A single tyrosine, set on a beta strand of the target, meets both a helix and a strand of the starting binder. The target is the ribonuclease P protein component from Fastidiosibacteraceae, and the binder is an 85-residue miniprotein. Every structure and binding effect here is computed, with nothing measured at the bench.

Target sequence: MLRNTLAKENILRGNEISAAFDHIFHKIYTPHFSFLIAEKSDEIPAVGVIIAKKKVKSAVKRNLCRRLIKESFRRHKHLFVGKAVVAIATKSAKSAQKGELWQSLEQFISASEVL

Starting binder: QRARREARARELARLLERYPEAAEQIIAEEALERGIGPVIVPDPRRYRGNGPAAVQFLLRFNPQIDLALLERIVELLEEVEAERQ

Co-folded model of the target and the binder:
């Protein structure tokens, strides 16, 4: 049983994010985030976050988005065994409140449970 | 009507094969605009040359896509096709 923690192995590094783009399985779109789901060669679930400054100018907002994405992933790592998830903020994230950002993440988890 | 839905699904399959990047963008944008979310989109690279299978996946995993939305998606993709010809 995976613990509800995020170790270094559960965080995609820059080169791992690049590699994930070559192995995408599905894409999941929600109002404030999109998610690229890629297969990994090992079973360790891992998440990477991309938030472009041109989309979300506020550093405080970008940090909030990163924290919420990682928290959502941490709670549900069991859904992503063998997967690399790249979460990408959409432009609408810049003006979304914390609750709306979390609802977007709840949509992502619901989609992942059905897949 | 079921016959209309099937006809539109066939046309989407053809357009998805020709314009996979545009189709992905249009499907996601139009569905989200209508409050349909999450939107689960097949990766075009996995369905290369098999538009019918991609549409089956789309409709299976996005059951809220109704005939009106399907028709709108096809209409927008037909506009893309007209612009590129």
């Amino acid at each position: 049983m995976l613990r509800n923690t995020l170790a270094k192995e559960n965080i995609l590094r820059g080169n791992e994010i690049s590699a994930a783009f070559d192995h995408i399985f599905h894409k999941i779109y929600t109002p404030h985030f999109s998610f690229l789901i890629a297969e990994k060669s090992d079973e360790i679930p891992a998440v990477g976050v991309i938030i472009a400054k041109k989309k979300v100018k506020s550093a405080v907002k970008r940090n909030l988005c990163r924290r919420l994405i990682k928290e959502s992933f941490r709670r549900h790592k069991h859904l992503f065994v063998g997967k690399a998830v790249v979460a990408i903020a959409t432009k609408s994230a810049k003006s979304a409140q914390k609750g709306e950002l979390w609802q977007s993440l709840e949509q992502f988890i619901s989609a992942s449970e059905v897949l | 009507q079921r016959a209309r839905r099937e006809a539109r699904a066939r046309e989407l399959a053809r357009l998805l094969e020709r314009y996979p990047e545009a189709a992905e963008q249009i499907i996601a944008e139009e569905a989200l605009e209508r409050g349909i979310g999450p939107v689960i989109v097949p990766d075009p690279r996995r369905y290369r040359g098999n538009g019918p299978a991609a549409v089956q996946f789309l409709l299976r995993f996005n059951p809220q896509i109704d005939l009106a939305l399907l028709e709108r998606i096809v209409e927008l993709l037909e506009e893309v096709e007209a612009e590129r010809q």

Binder V39 and V41 form backbone hydrogen bonds with target Y29 and K27, pairing the two strands. From the binder's second helix, E24, A28 and L32 gather around Y29. Binder I40 and F61 lean against a nonpolar patch made of target A111, V114 and L115. This design is the current lead until a candidate beats it.

Problem: What does E6R do in the binder's first helix?

Solution: Predicted binding is about the same, and the change is not kept. Neither glutamate nor arginine makes a lasting contact with the target, which probably explains why reversing the charge matters so little.

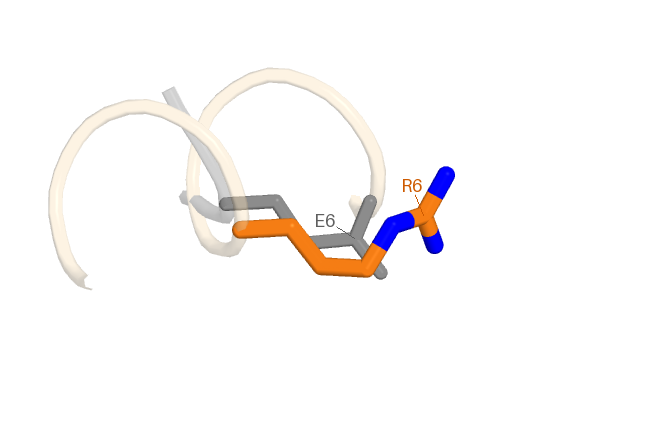
Binder change E6R, with the old side chain gray and the new one orange; target residues, blue in close-ups, are too distant to appear. Dashes in these pictures mark polar contacts in a single prediction; some don't hold up in repeat predictions, and the text doesn't count them.

Problem: How does I40F+F61Y fare against the nonpolar patch?

Solution: Predicted binding is far weaker. In the current lead, I40 touches target A111 and L115, while F61 touches V114 and L115. The candidate cannot be placed reliably on the target. A bulky ring at 40 may crowd the patch, or a hydroxyl at 61 may be costly to bury, but the two effects are not separated.

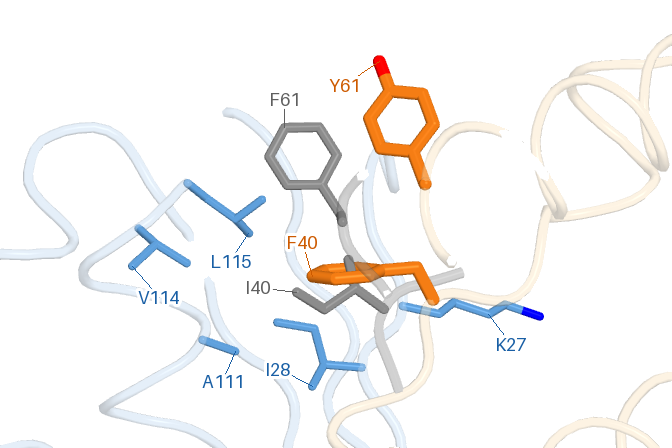
Binder changes I40F+F61Y with target K27, I28, A111, V114 and L115.

Problem: What happens when F57E trades a ring for an acid in the binder's third helix?

Solution: Predicted affinity holds level, so the current lead stays. F57 rests against target H26. Glutamate gives up that contact, but binder F61 picks up H26, which may make up the difference.

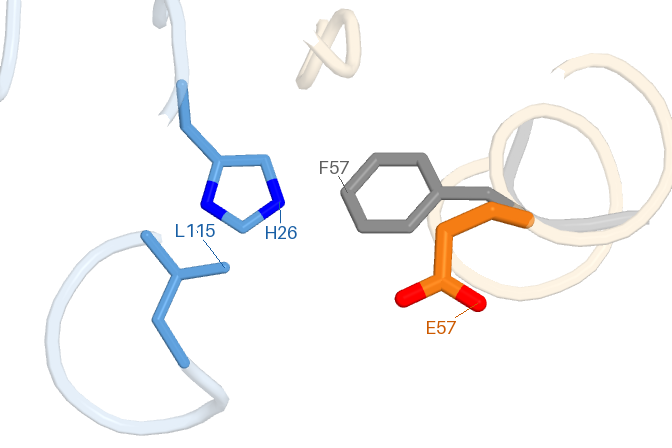
Binder change F57E near target H26 and L115.

Problem: Does removing one methyl group, with A28G, make a difference?

Solution: The change is predicted to weaken binding. Alanine sits against target Y29, and with glycine the binding arrangement becomes uncertain. The methyl probably helps seat the tyrosine ring, and glycine may also loosen the binder's helix.

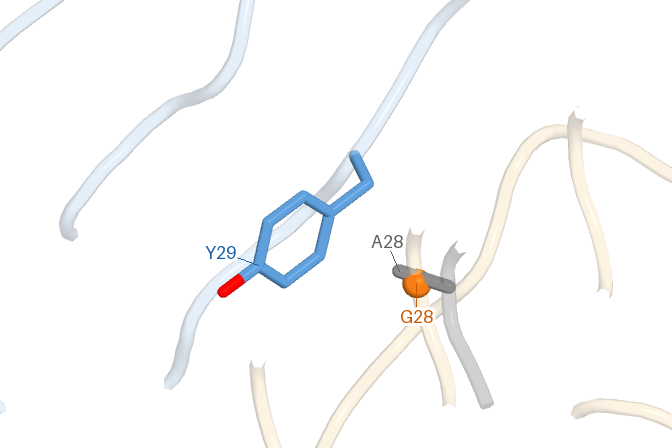
Binder change A28G beside target Y29.

Problem: What comes of L32Q+P38I?

Solution: The result is a large predicted loss. Binder L32 covers target Y29, T30 and P31, and P38 lies against Q107 and A111. No dependable complex emerges for the candidate. Polar glutamine may suit the tyrosine and proline rings less well than leucine, and isoleucine may be too bulky at 38; either could be responsible.

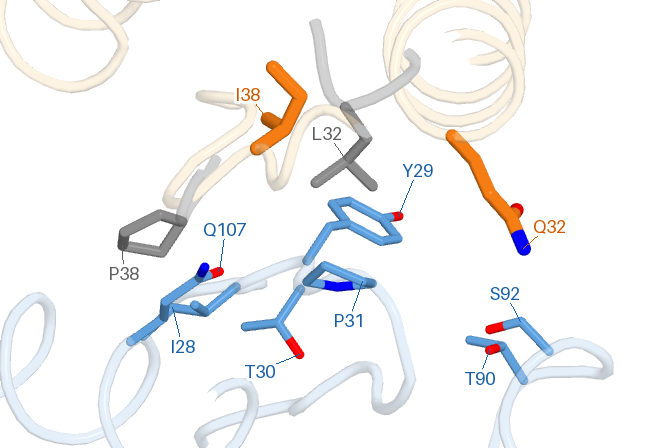
Binder changes L32Q+P38I among target residues including Y29, T30, P31 and Q107.

Problem: How does the interface respond to A28Q+R45M+F61Y?

Solution: Predicted affinity is much lower, and the new side chains cannot be located with confidence. Beforehand, A28 meets target Y29, R45 only grazes F21 and D22, and F61 meets V114 and L115. Glutamine may not fit where alanine does. F61Y now appears in two large losses, though always with other changes, so its role is unproven.

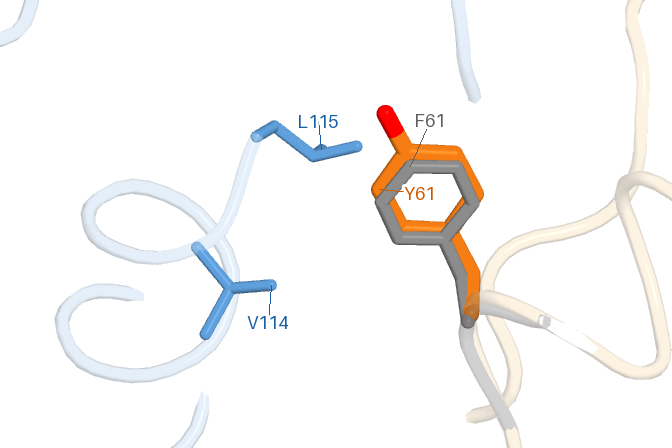
Binder change F61Y by target V114 and L115, with the candidate laid onto the earlier design's pose.

Problem: What about R45K+F61W?

Solution: Predicted binding is essentially unchanged, and the pair is set aside. Lysine brushes target F21 and D22 as arginine does, and tryptophan keeps phenylalanine's contacts with V114 and L115. Position 61 seems to have room for a larger ring, so size alone is unlikely to explain any trouble with tyrosine.

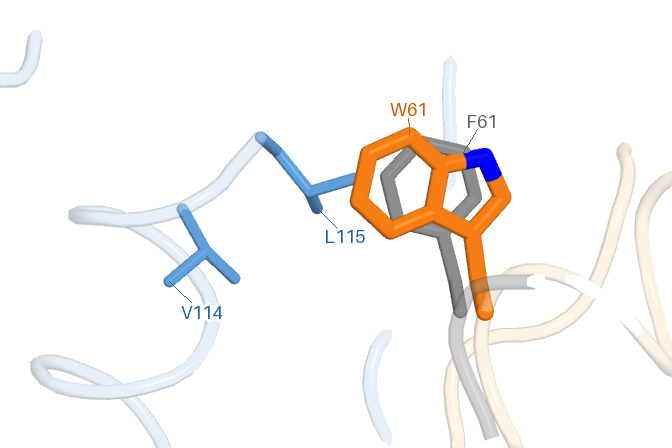
Binder change F61W with target V114 and L115.

Problem: Where does V39Q+F57H take the design?

Solution: The pair is computed to be strongly unfavorable. V39 makes a backbone hydrogen bond with target Y29 and F57 touches H26, whereas the candidate has no well-defined placement. Since position 57 has already tolerated losing its ring, suspicion falls on V39Q, although histidine is not tested alone. Glutamine has the same backbone groups as valine, but valine's branched side chain better favors a strand shape.

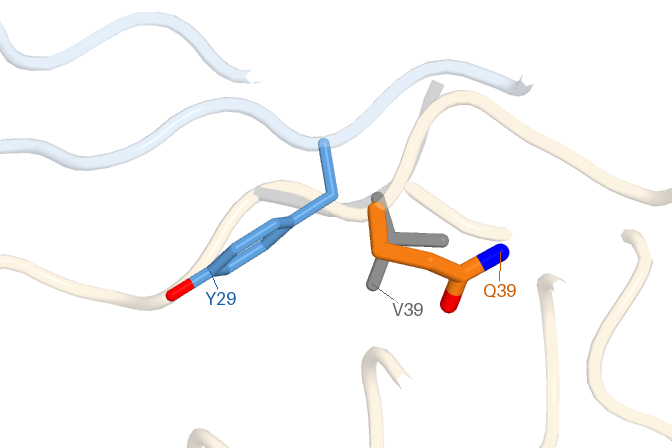
Binder change V39Q next to target Y29.

Problem: What does P38G do to the binder's strand?

Solution: Predicted binding is stronger, and this candidate becomes the current lead. Proline's contacts with target Q107 and A111 give way to a backbone hydrogen bond between G38 and target Y29. Binder I40 also gains a contact with H26. Glycine has the amide hydrogen that proline lacks, plus far more backbone freedom, and either could help extend the strand pairing.

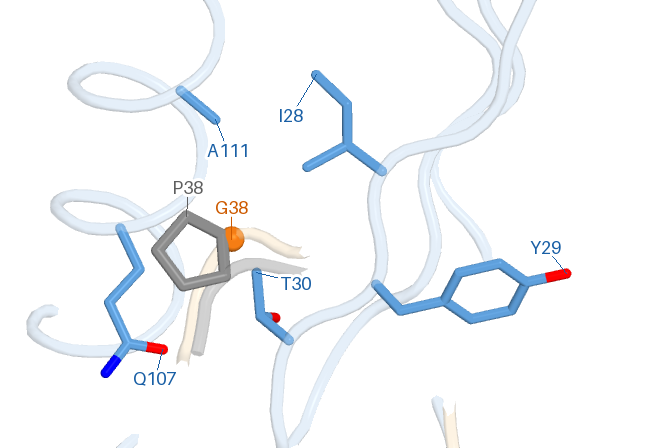
Binder change P38G with target I28, Y29, T30, Q107 and A111.

Problem: Farther along that strand, what is the effect of I40Q+V41Y?

Solution: A steep predicted loss follows. I40 nestles among target H26, A111 and L115, while V41 bonds to the backbone of K27 and touches Y29. The candidate yields no trustworthy bound structure. Plausibly, glutamine puts a polar group in a mostly greasy spot, and tyrosine crowds the space beside Y29.

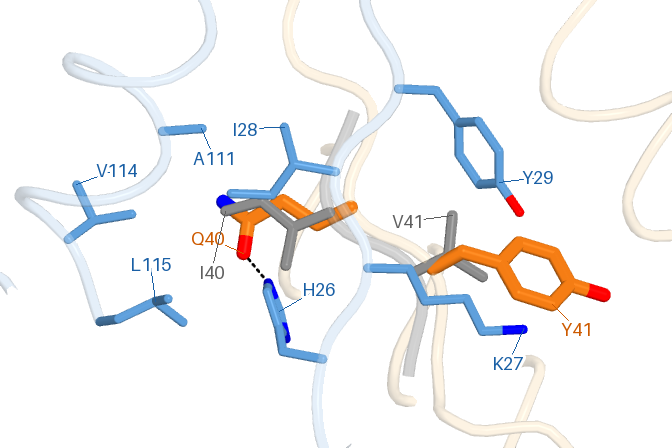
Binder changes I40Q+V41Y facing target H26 through Y29, A111, V114 and L115.

Problem: How do the third-helix changes F57E+F61L work together?

Solution: They bring a predicted gain, and both are carried forward. F57 by now only skims target H26 and L115, and E57 skims just H26. At 61, phenylalanine's contacts with V114 and L115 become leucine's with H26 and L115, while binder I40 reaches V114. Binder E24 loses its hydrogen bond to Y29. The smaller leucine may let the patch settle more snugly, but F57E was neutral only in an earlier design, so the credit belongs to the pair.

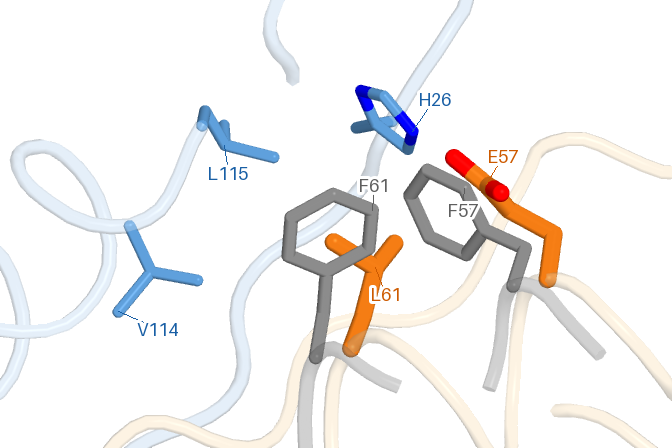
Binder changes F57E+F61L near target H26, V114 and L115.

Problem: Does Q64R+I65F, in a binder loop, alter anything?

Solution: Predicted affinity is higher, making this the current lead. Neither position holds a steady contact with the target before or after, although the hydrogen bond from binder E24 to Y29 returns. The effect may be indirect; the contacts do not show how it arises.

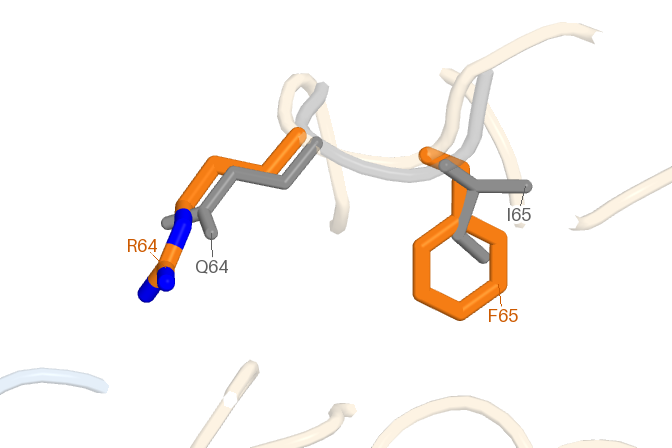
Binder changes Q64R+I65F, with no target residue near enough to draw.

Problem: What follows from E24D+V41W+D43M?

Solution: The trio is predicted to weaken binding greatly, leaving the binder's position unresolved. In the current lead, E24 forms a salt bridge with target K27 and a hydrogen bond with Y29. V41 pairs with K27 and touches Y29, and D43 touches I24 and bonds to the backbone of F25. Aspartate may be too short, tryptophan too large, or methionine ill suited to the loop, and their shares cannot be told apart.

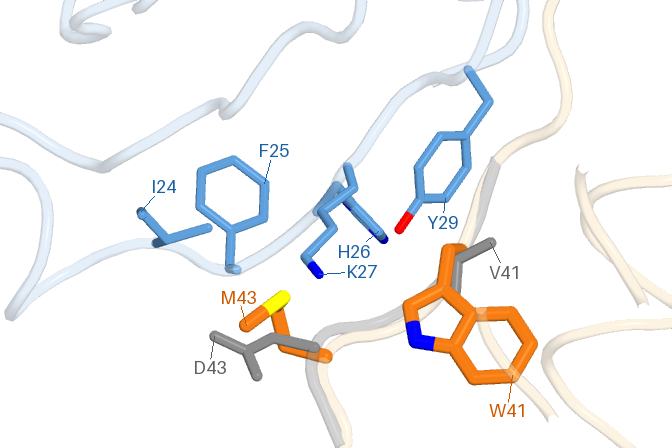
Binder changes V41W+D43M with target I24, F25, H26, K27 and Y29.

Problem: How does E6R+I26V compare with the current lead?

Solution: There is no appreciable shift in predicted binding, and neither change is kept. Both binder positions lack steady target contacts with either side chain, which fits the flat result.

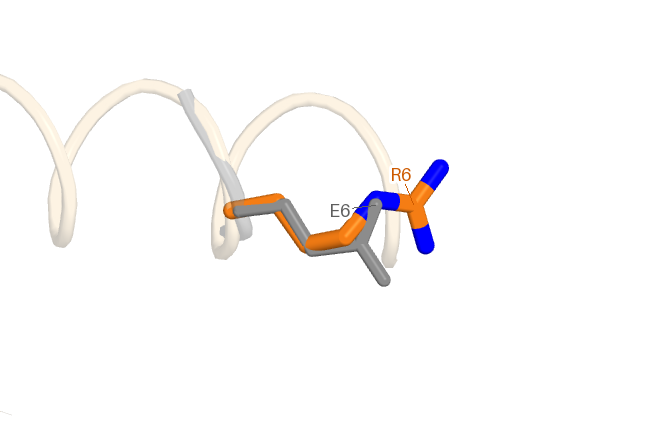
Binder change E6R, with no target residue in drawing range.

Problem: What does A9G+Q25R+A54F, one change in each of three binder helices, produce?

Solution: The combination is computed to be favorable, and all three join the current lead. None of these positions engages the target consistently, before or after. The contacts leave the gain unexplained, and no single change can claim it.

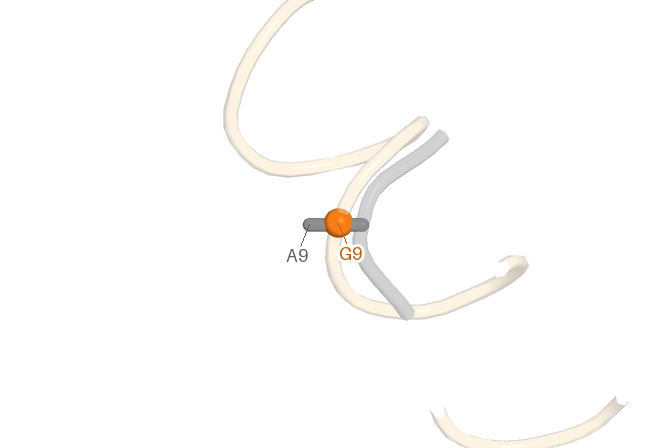
Binder change A9G, with no target residue close enough to show.

Problem: What happens when E24F replaces an acid with an aromatic ring?

Solution: Predicted binding is much weaker. Glutamate lies against target K27 and Y29, forming a salt bridge with the first and a hydrogen bond with the second. Phenylalanine can make neither bond and keeps no stable contact. Because this change comes alone, it is good evidence that the site favors a polar partner here.

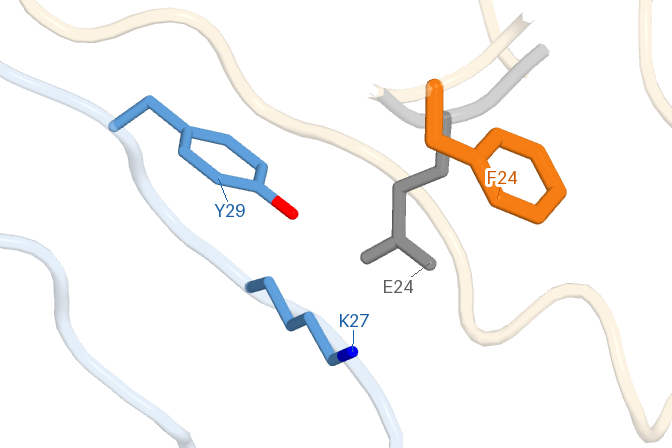
Binder change E24F beside target K27 and Y29.

Problem: How does E57K+L61I play out?

Solution: Predicted affinity is lower, so the current lead stands. Position 57 only grazes target H26 with either charge. L61, by now in light contact with H26, V114 and L115, becomes an isoleucine resting on L115 alone, and binder I40 trades V114 for I28. Isoleucine's different branching may disturb the patch, though the charge reversal could also contribute.

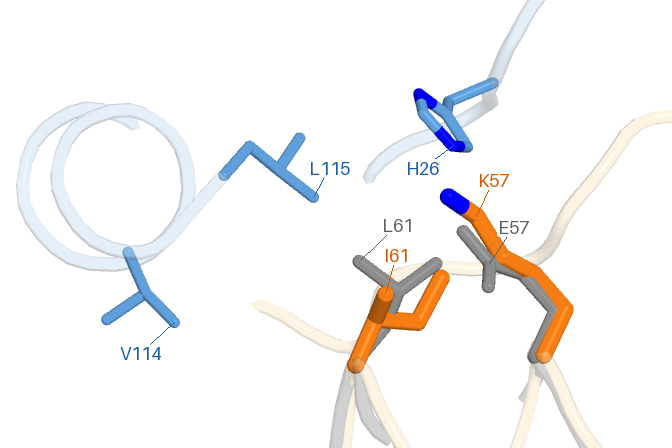
Binder changes E57K+L61I with target H26, V114 and L115.

The best design overall carries A9G+Q25R+P38G+A54F+F57E+F61L+Q64R+I65F. Its predicted binding is far stronger than the starting binder's, and its interface is modelled with confidence.

Final binder: QRARREARGRELARLLERYPEAAERIIAEEALERGIGGVIVPDPRRYRGNGPAFVQELLRLNPRFDLALLERIVELLEEVEAERQ

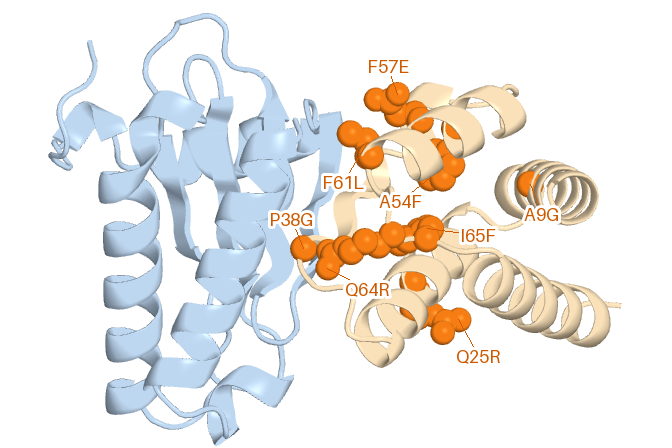
The whole final complex, with the target pale blue, the binder pale orange and side chains that differ from the start as orange spheres.

The predictions favor a binder that pairs a strand with the target's and surrounds target Y29. Binder G38, V39 and V41 supply backbone hydrogen bonds to Y29 and K27, and D43 continues the pairing to F25. Nearby, binder R45 bonds to the backbone of target F21, and R46 rests on F25. Glycine is preferred to proline at 38. Around the tyrosine, the favored binder residues are glutamate at 24, which also reaches target K27, a small alanine at 28 and a nonpolar leucine at 32.

Against target H26, A111, V114 and L115, the predictions favor isoleucine at binder position 40, supported by a hydrophobic side chain such as leucine at 61; position 57 needs no ring. The clearest things to avoid are phenylalanine at 24 and glycine at 28. Polar or bulkier replacements at 39 through 41, and tyrosine at 61, also look risky, though that evidence comes only from combined changes.